Mutating a minibinder against a bacterial DUF1810 protein

The target was a bacterial DUF1810 domain-containing protein, possibly a single domain of it. Its site was a surface of helices and loops, faced by a 91-residue minibinder.

Target sequence: MNDFDDFQRFLDAQNPVYAQVCDELKHGRKQSHWMWFVFPQIQGLGASAMAQRFALSSLAEAQAYLRHPILGPRLRETTQLVNLVGDRSIEEIFGYPDYLKFRSSVTLFARATNDNDVFVEALRKYFGGEADPRTLDLL

Starting binder: EEEEDEEEAEGGEEGERIIREVEEKFDLIIRLYRRLANGPDLSRAERRRIERRIDDLLWKVSNKYDESATARRYIRRHEGKLRRARELARR

The two are predicted to dock like this:
């Protein structure tokens, strides 16, 4: 019934650190642990407890995430901040393994909405326009 | 020595096992990137096979990174080698 019932876990995780997340991305380098709940992935990619806790179960859940009045705008904002970083590779911005998680996340959300320019731009700029095939196989 | 992640790391034999496992995979990934960069005339099928193997290994190590403070410490210290190998394979 309520599209947003399962999303409180994202708000609880993001709210204490969201300003720090944006600051790190504006400076072009992730420096603290927030990847799982800021750039969510489709279920089935990660095996850890954190990956499972913050996985999205389906394309429909990703669509609902984007419709969330706080989480959707935050995902678009943080993705745009990554796209605005100049003169750095995605490995320099996120490091290993987080750049893999970023590719997975923007692949999922590019498929979740027709209004996907920010996610498609991330794939174009950092991944040669190539979506993450592991994510696509799980949709 | 400072660490970004102040979680307690696995100690003793378990920590040593985790480091060996990650190190073995890192070494293999780097060798595979070097094959892509320095291989003579790799076929398109051979290149894709190597790339798929690299991707599988990268995700396996990523799961260890997520689960283990020992793995995180090792990976952060050595990820520069991995990044440089990937850059050479792409150029």
């Amino acid at each position: 019934m309520n599209d947003f019932d399962d999303f409180q876990r994202f708000l609880d995780a993001q709210n204490p650190v969201y300003a720090q997340v944006c600051d790190e991305l504006k400076h072009g380098r992730k420096q603290s642990h927030w990847m799982w709940f800021v750039f969510p992935q489709i279920q089935g990619l990660g095996a850890s407890a954190m990956a499972q806790r913050f996985a999205l179960s389906s394309l429909a859940e990703a669509q609902a995430y984007l419709r969330h009045p706080i989480l959707g705008p935050r995902l678009r904002e943080t993705t745009q901040l990554v796209n605005l970083v100049g003169d750095r590779s995605i490995e320099e911005i996120f490091g290993y393994p987080d750049y893999l998680k970023f590719r997975s996340s923007v692949t999922l959300f590019a498929r979740a909405t027709n209004d996907n320019d920010v996610f498609v731009e991330a794939l174009r700029k950092y991944f040669g326009g190539e979506a993450d095939p592991r994510t696509l196989d799980l949709l | 020595e400072e660490e970004e992640d102040e979680e307690e790391a696995e100690g003793g034999e378990e920590g040593e096992r985790i480091i060996r496992e990650v190190e073995e995979k890192f070494d293999l990934i780097i060798r595979l990137y070097r094959r892509l960069a320095n291989g003579p005339d790799l076929s398109r099928a051979e290149r894709r096979r190597i790339e798929r193997r690299i991707d599988d290994l990268l995700w396996k190590v990523s799961n260890k990174y997520d689960e283990s403070a020992t793995a995180r410490r090792y990976i952060r210290r050595h990820e520069g080698k991995l990044r440089r190998a990937r850059e050479l394979a792409r150029r």

At the start, the binder's second and third helices met around the target's Tyr96 and Pro97, with the target's Leu100 nearby and salt bridges to its Glu91, Lys101 and Arg134. All structures and binding outcomes here were computed, not measured. Each variant was made from the current lead, initially the starting binder.

For this binder, Asp66Ile with Arg72Leu was predicted to hinder binding. Asp66, on helix 2, had rested against the target's Ser48 and paired with its Lys101. Isoleucine only grazed them, and binder position 72 had no lasting contact in either form, so the lost charge pair was the likelier cause.

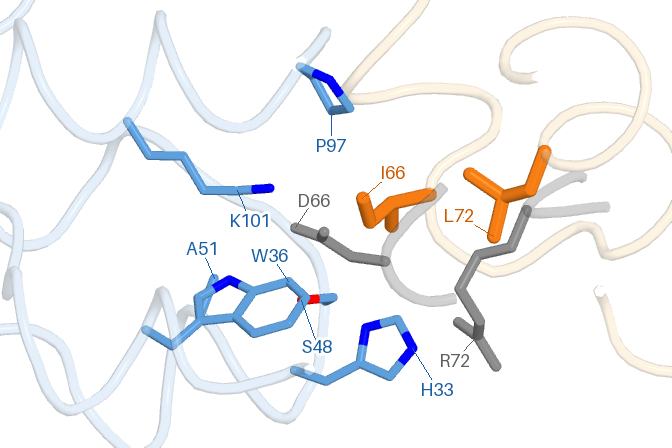
Asp66Ile and Arg72Leu, with old side chains in gray, new ones in orange, and target residues, including Ser48, Pro97 and Lys101, in blue. Dashes in these pictures mark polar contacts in a single prediction; the text goes by what most predictions agree on, which may be fewer bonds.

Once Tyr65Asn and Glu79His were in the sequence, predicted affinity was essentially unchanged, and the current lead stayed. Asparagine still lay against the target's Pro97, suggesting that this contact needed no ring. Histidine, on helix 3, gave up a hydrogen bond to the backbone of target Tyr96 at little apparent cost.

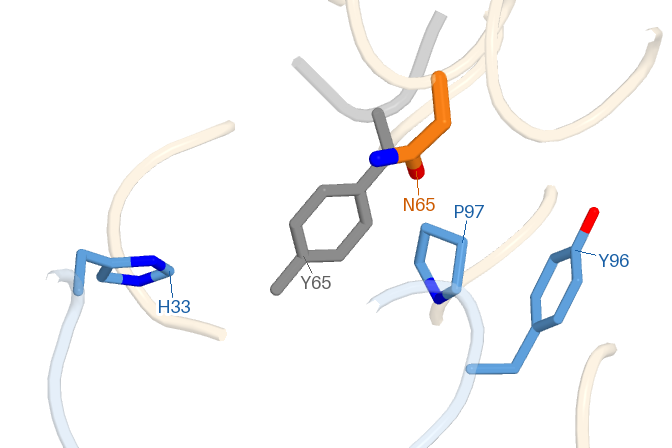
Tyr65Asn, with target His33, Tyr96 and Pro97.

Modelled engagement of the target by the Asp55Asn and Arg83Phe variant intensified, and it became the current lead. On helix 3, Arg83 had leaned only on target Glu91, whereas phenylalanine also reached Gly95, Tyr96 and Tyr99. On helix 2, Asn55 lost the aspartate's salt bridge to target Arg134. A nonpolar ring beside the tyrosines plausibly explained the gain, though neither mutation was tested alone.

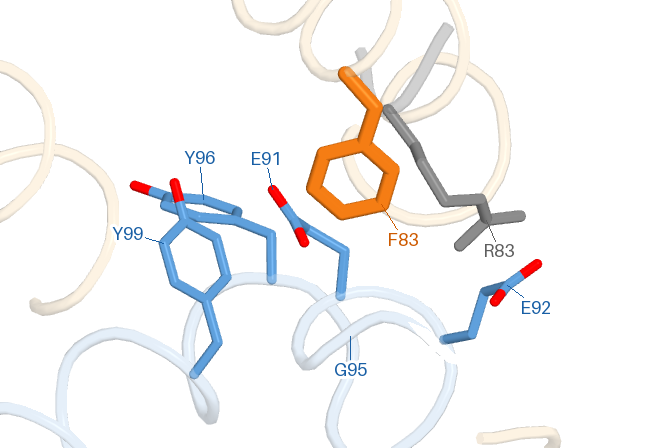
Arg83Phe, with target Glu91, Gly95, Tyr96 and Tyr99.

With Glu7Gly, Ser62Ala and Ile75Val, the binder outperformed the current lead in the predictions, and all three were carried forward. Ala62 kept serine's backbone hydrogen bond to target Tyr96 and its contact with Pro97. Val75 still met that tyrosine, and loop position 7 stayed off the target. Dropping a hydroxyl beside proline may have suited that nonpolar spot, but the contacts offered no clear explanation.

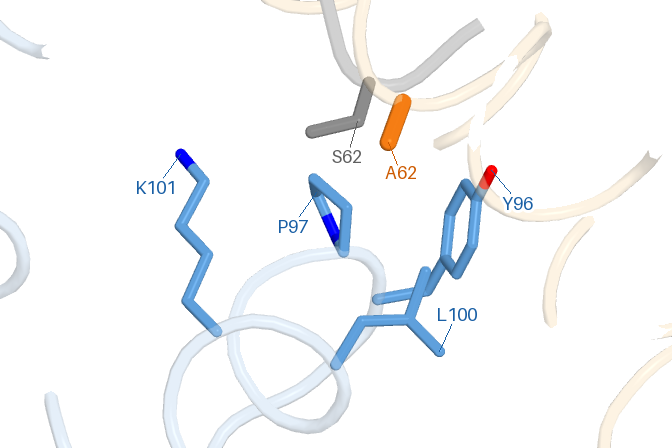
Ser62Ala, with target Tyr96, Pro97, Leu100 and Lys101.

Glu3Asp, Ala62Ile and Leu82Lys were predicted to reduce affinity sharply compared with the current lead. Ile62 reached the target's Leu100 but lost the backbone hydrogen bond to its Tyr96, and Lys82 gave up leucine's contact with that tyrosine. Asp3 lost only a faint touch on target His33. Crowding at 62 and a charge in place of nonpolar contact at 82 were both plausible causes.

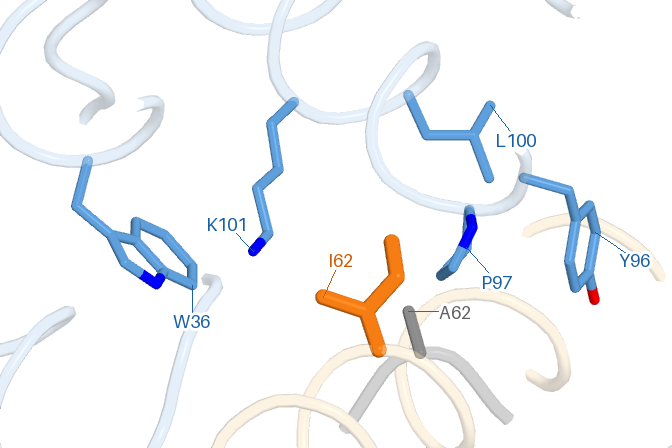
Ala62Ile, with target Tyr96, Pro97 and Leu100.

Val61Asp with Arg86Gln hindered predicted binding. Valine had lain against target Tyr96, while aspartate found no stable partner. Gln86 replaced a salt bridge to target Glu91 with a hydrogen bond, and the binder's Arg52 and Asp56 lost their bridges to target Asp137 and Arg134. A carboxylate was probably a poor substitute for valine beside the ring, although its effect was not isolated.

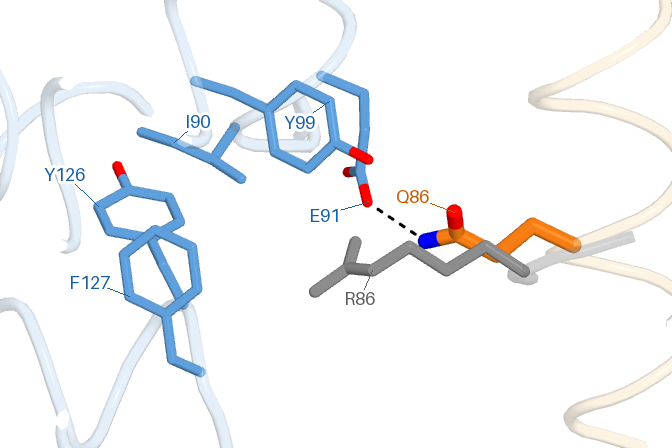
Arg86Gln, with target Glu91, Tyr99 and Tyr126.

With Glu4Lys and Tyr33Phe in place, computed affinity was about the same, and neither was kept. Binder loop position 4 only brushed target His33, whichever charge it carried. On helix 1, removing the hydroxyl ended a marginal contact with target Tyr99. Both positions appeared peripheral in this pose.

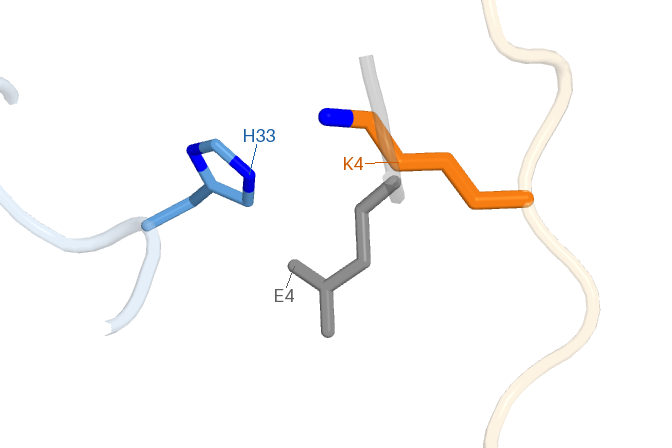
Glu4Lys near target His33, with the old binder laid onto the new pose.

Predicted engagement by the Asp56His and Leu82Lys variant waned greatly. The binder could not be placed reliably, so its new contacts were unknown. In the current lead, Asp56 had paired with target Arg134 and Leu82 had rested on target Tyr96. Lysine at 82 had again accompanied a large loss, which cast suspicion on it without isolating it.

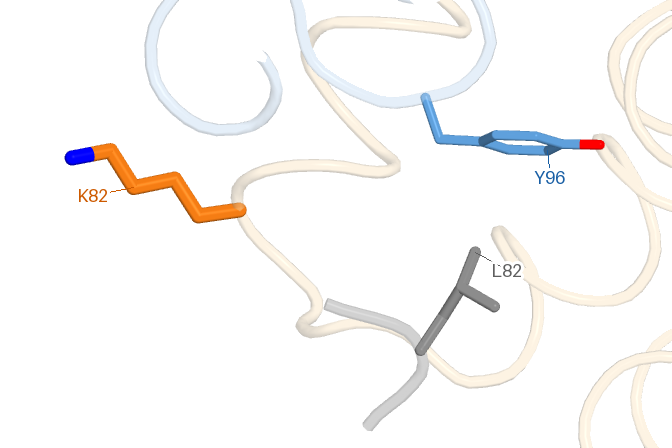
Leu82Lys near target Tyr96, with the variant laid onto the earlier design's pose.

Assessed with Leu58Ile and Arg90Glu, the binder was predicted to perform like the current lead, which was retained. Leu58, on helix 2, had contacted target Tyr96 and Leu100; isoleucine added Pro97 and Tyr99 as the pose shifted. The binder's Tyr33 gained a hydrogen bond to target Tyr96, while positions 58 and 62 lost their backbone bonds to it, so the changes may have cancelled. Glu90 lost only a glancing contact with target Tyr126.

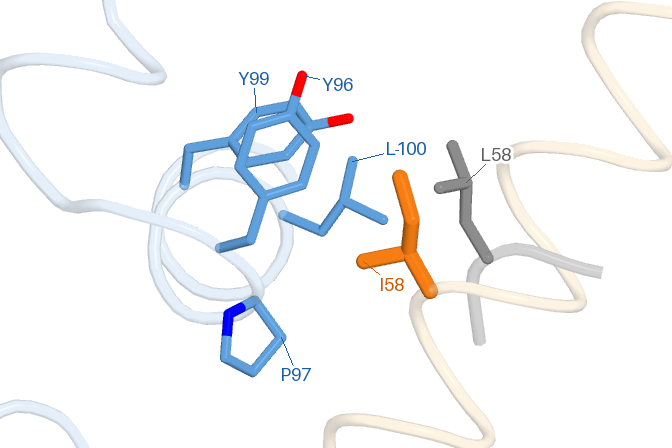
Leu58Ile, with target Tyr96, Pro97, Tyr99 and Leu100.

Arg52Ile, Trp59Tyr and Val61Phe, all on helix 2, were predicted to reduce affinity severely. Tryptophan had spanned the target's Leu45, Leu100, Lys101 and Arg134, but tyrosine held only Leu100 and Arg134. Ile52 lost the salt bridge to target Asp137, and Phe61 remained against target Tyr96. The smaller ring at 59 probably covered too little, though extra bulk at 61 could also have contributed.

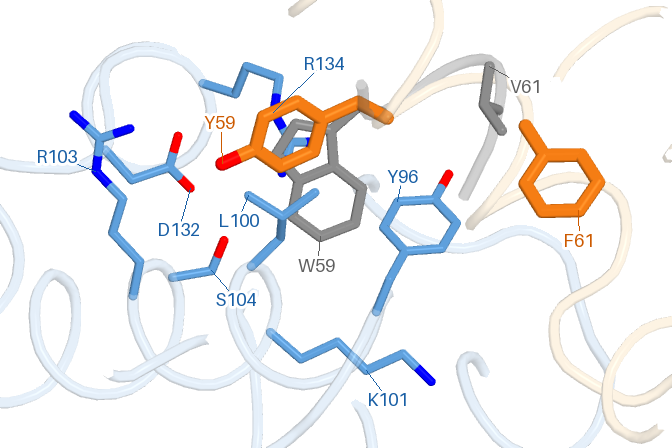
Trp59Tyr and Val61Phe, with target Tyr96, Leu100, Lys101 and Arg134.

The combination of Glu3Ser, Glu79His and Phe83Val was binding-neutral in the predictions and was not adopted. Val83 lost phenylalanine's broad contact and merely skimmed target Glu91, and Ser3 stayed off the target. His79 traded a hydrogen bond with the backbone of target Tyr96 for packing against that residue. Either this compensated, or the ring at 83 mattered less than its contacts suggested.

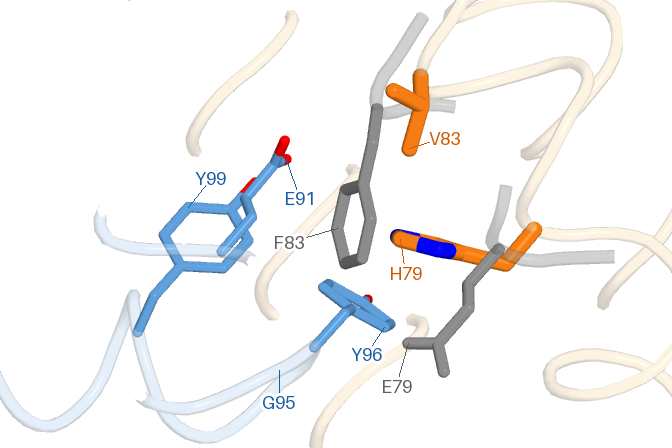
Phe83Val and Glu79His, with target Glu91, Gly95, Tyr96 and Tyr99.

Once Asn55Glu and Phe83Arg were introduced, expected affinity was lower. Asn55 had hydrogen-bonded to the target's Asp132 and touched its Pro133, whereas glutamate lay against its Arg134. Arg83 withdrew from the target's tyrosines and scarcely met Glu91. Restoring both charges roughly reversed the earlier favorable pair, consistent with a preference for an uncharged residue at one or both positions.

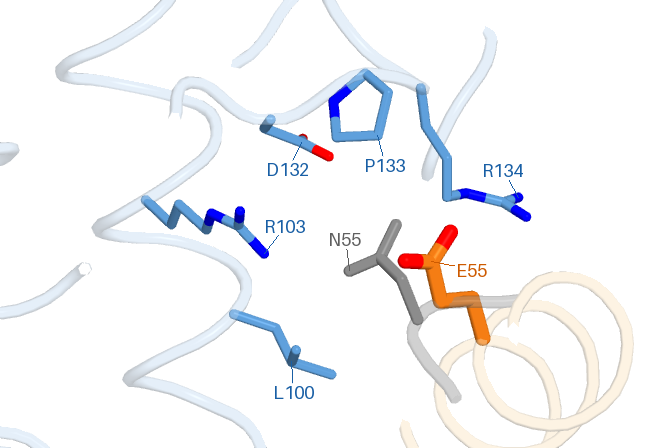
Asn55Glu, with target Asp132, Pro133 and Arg134.

Computed engagement by the Asp56Glu and Ala62Val variant fell steeply. The longer Glu56 lost the salt bridge to target Arg134. Val62 pressed against target Tyr96 and Pro97 but, like isoleucine before it, lost the backbone hydrogen bond. This suggested that a branched side chain at 62 was too large for the close approach of helix 2.

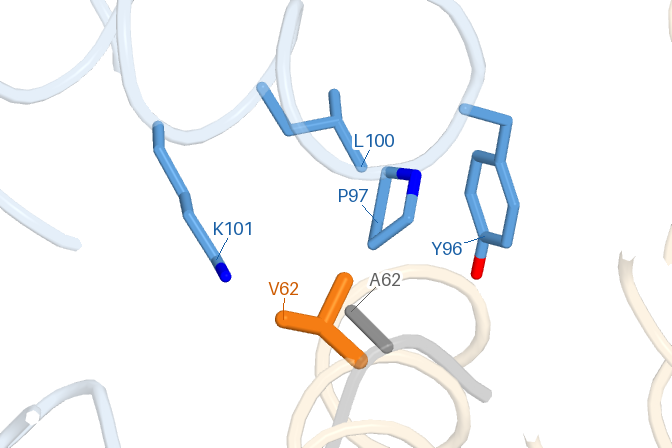
Ala62Val, with target Tyr96, Pro97, Leu100 and Lys101.

Carrying Asp56Ser, Trp59Asn and Arg86Asn, the binder was predicted to underperform the current lead by a wide margin. The pose moved, Ser56 lost the salt bridge to target Arg134, and Asn86 made only a hydrogen bond to target Glu91. Asn59 hydrogen-bonded to target Arg134 but had none of tryptophan's packing. Small polar groups apparently could not replace the large ring and charge pairs together.

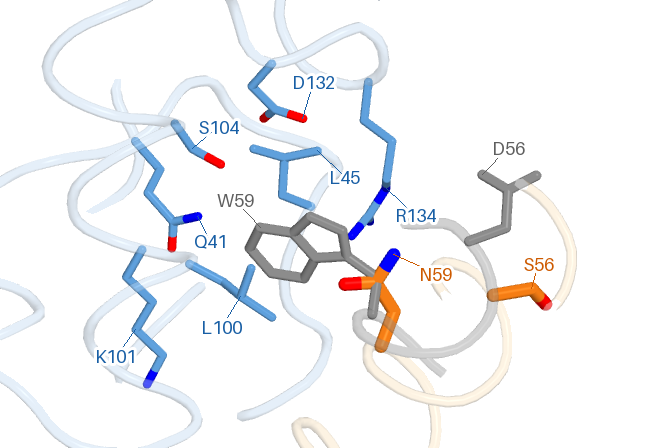
Trp59Asn and Asp56Ser, with target Leu45, Leu100, Lys101 and Arg134.

Leu58Val with Lys64Ile was predicted to enhance affinity, and this variant became the current lead. In a shifted pose, Val58 lost leucine's backbone hydrogen bond but nestled among target Tyr96, Pro97, Tyr99 and Leu100. Binder Tyr33 and Asp66 gained hydrogen bonds to target Tyr96 and Trp36, respectively, while binder Arg52 and Val61 lost contacts. Position 64 had no lasting contact before or after. Ile58 had produced a similar arrangement without a gain, so the contacts did not fully explain the difference.

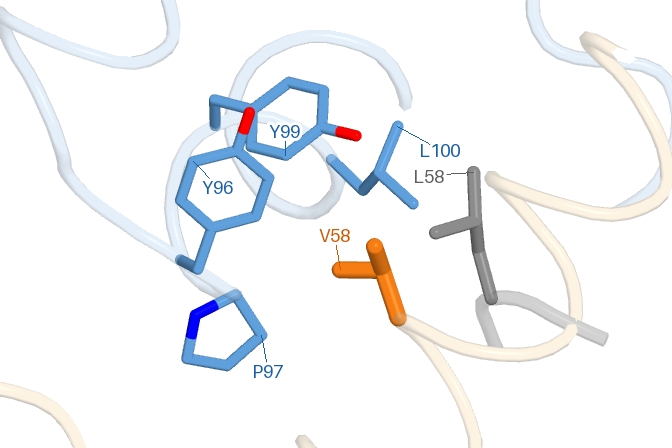
Leu58Val, with target Tyr96, Pro97, Tyr99 and Leu100.

For this binder, Leu82Tyr with Arg86Lys strongly hindered modelled binding. Tyr82 kept the contact with target Tyr96 and added a hydrogen bond to Tyr99, and Lys86 preserved the salt bridge to target Glu91. However, the pose moved, separating binder Tyr33 from its hydrogen bond with target Tyr96 and binder Arg48 from its bridge with target Glu130. The larger residue at 82 may have gained local contacts at the expense of the overall fit.

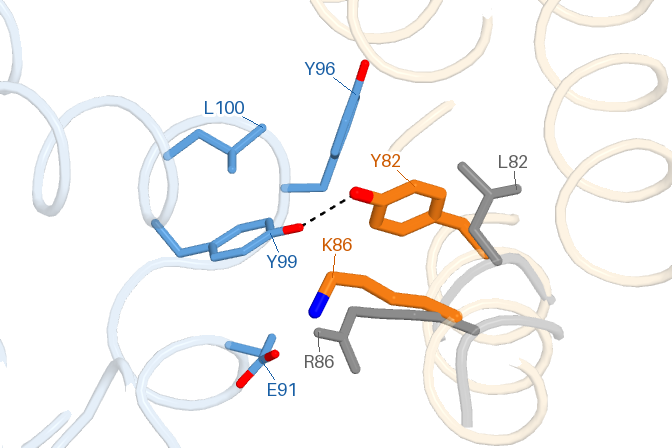
Arg86Lys and Leu82Tyr near target Glu91, Tyr96 and Tyr99, with the old binder laid onto the new pose.

With Phe83Met and Arg86Met in the sequence, predicted affinity was about level, and the current lead stood. Met83 retained phenylalanine's contacts with target Glu92 and Tyr96. Met86 still lay along target Glu91, while the binder's Arg90 took over the salt bridge. Flexible nonpolar chains seemed adequate here, at least with a neighbor supplying the charge.

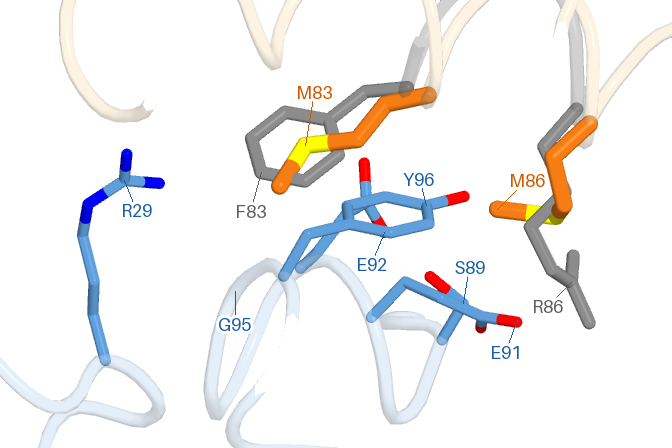
Phe83Met and Arg86Met, with target Glu91, Glu92 and Tyr96.

Modelled engagement by the Asp56Glu and Arg76Phe variant persisted largely unchanged, and the mutations were not kept. Glu56 lost the salt bridge to target Arg134, and Phe76 exchanged a hydrogen bond to target His33 for slight contact with target Arg29. Both polar links appeared dispensable. That pointed to Ala62Val in the earlier large loss involving Asp56Glu, although the current lead had since changed.

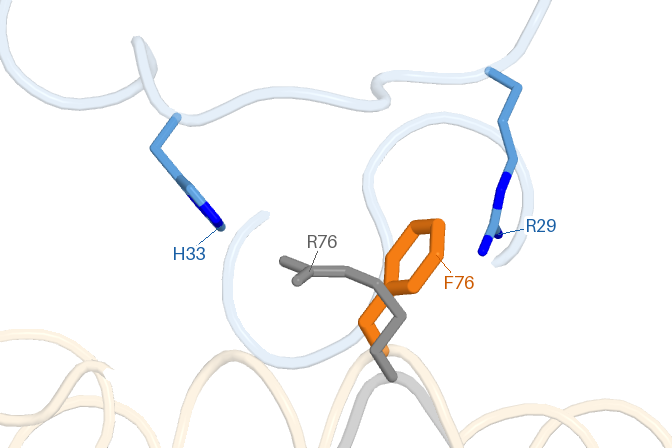
Arg76Phe, with target Arg29 and His33.

The best design overall carried Glu7Gly, Asp55Asn, Leu58Val, Ser62Ala, Lys64Ile, Ile75Val and Arg83Phe. It was predicted to bind far better than the starting binder, and its interface was modelled with confidence.

Final binder: EEEEDEGEAEGGEEGERIIREVEEKFDLIIRLYRRLANGPDLSRAERRRIERRINDLVWKVANIYDESATARRYVRRHEGKLFRARELARR

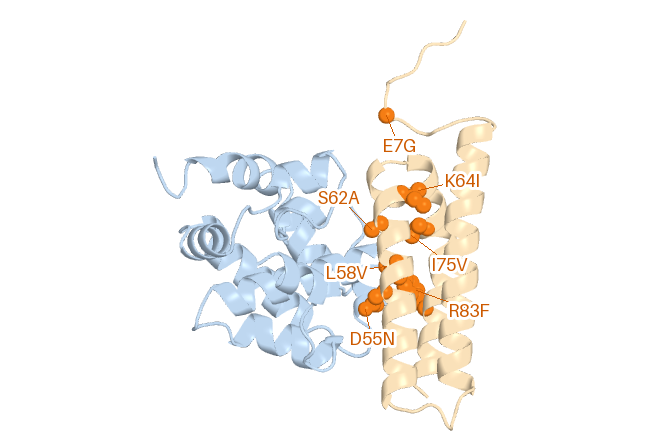
The whole final complex, with the target in pale blue, the binder in pale orange and side chains that differ from the start as orange spheres.

The predictions favored a closely fitted, mostly nonpolar surface around the target's Tyr96, Pro97 and Leu100, although grouped mutations made each positional preference an inference. On the binder's helix 2, that meant a compact aliphatic residue such as valine at 58, the broad ring of tryptophan at 59 and a residue as small as alanine at 62. On helix 3, it meant leucine at 82 and a nonpolar residue at 83, where phenylalanine, methionine and valine all appeared acceptable.

Around that center, the favored binder had neutral Asn55, Tyr33 hydrogen-bonded to target Tyr96, Asp66 facing target Trp36, Ser48 and Lys101, and a positive charge within reach of target Glu91. Binder positions 56, 65, 76 and 79 each tolerated a substitution. The predictions argued against branching at 62, lysine or tyrosine at 82, a smaller residue at 59, aspartate or phenylalanine at 61, losing the acid at 66, and combining an acid at 55 with arginine at 83.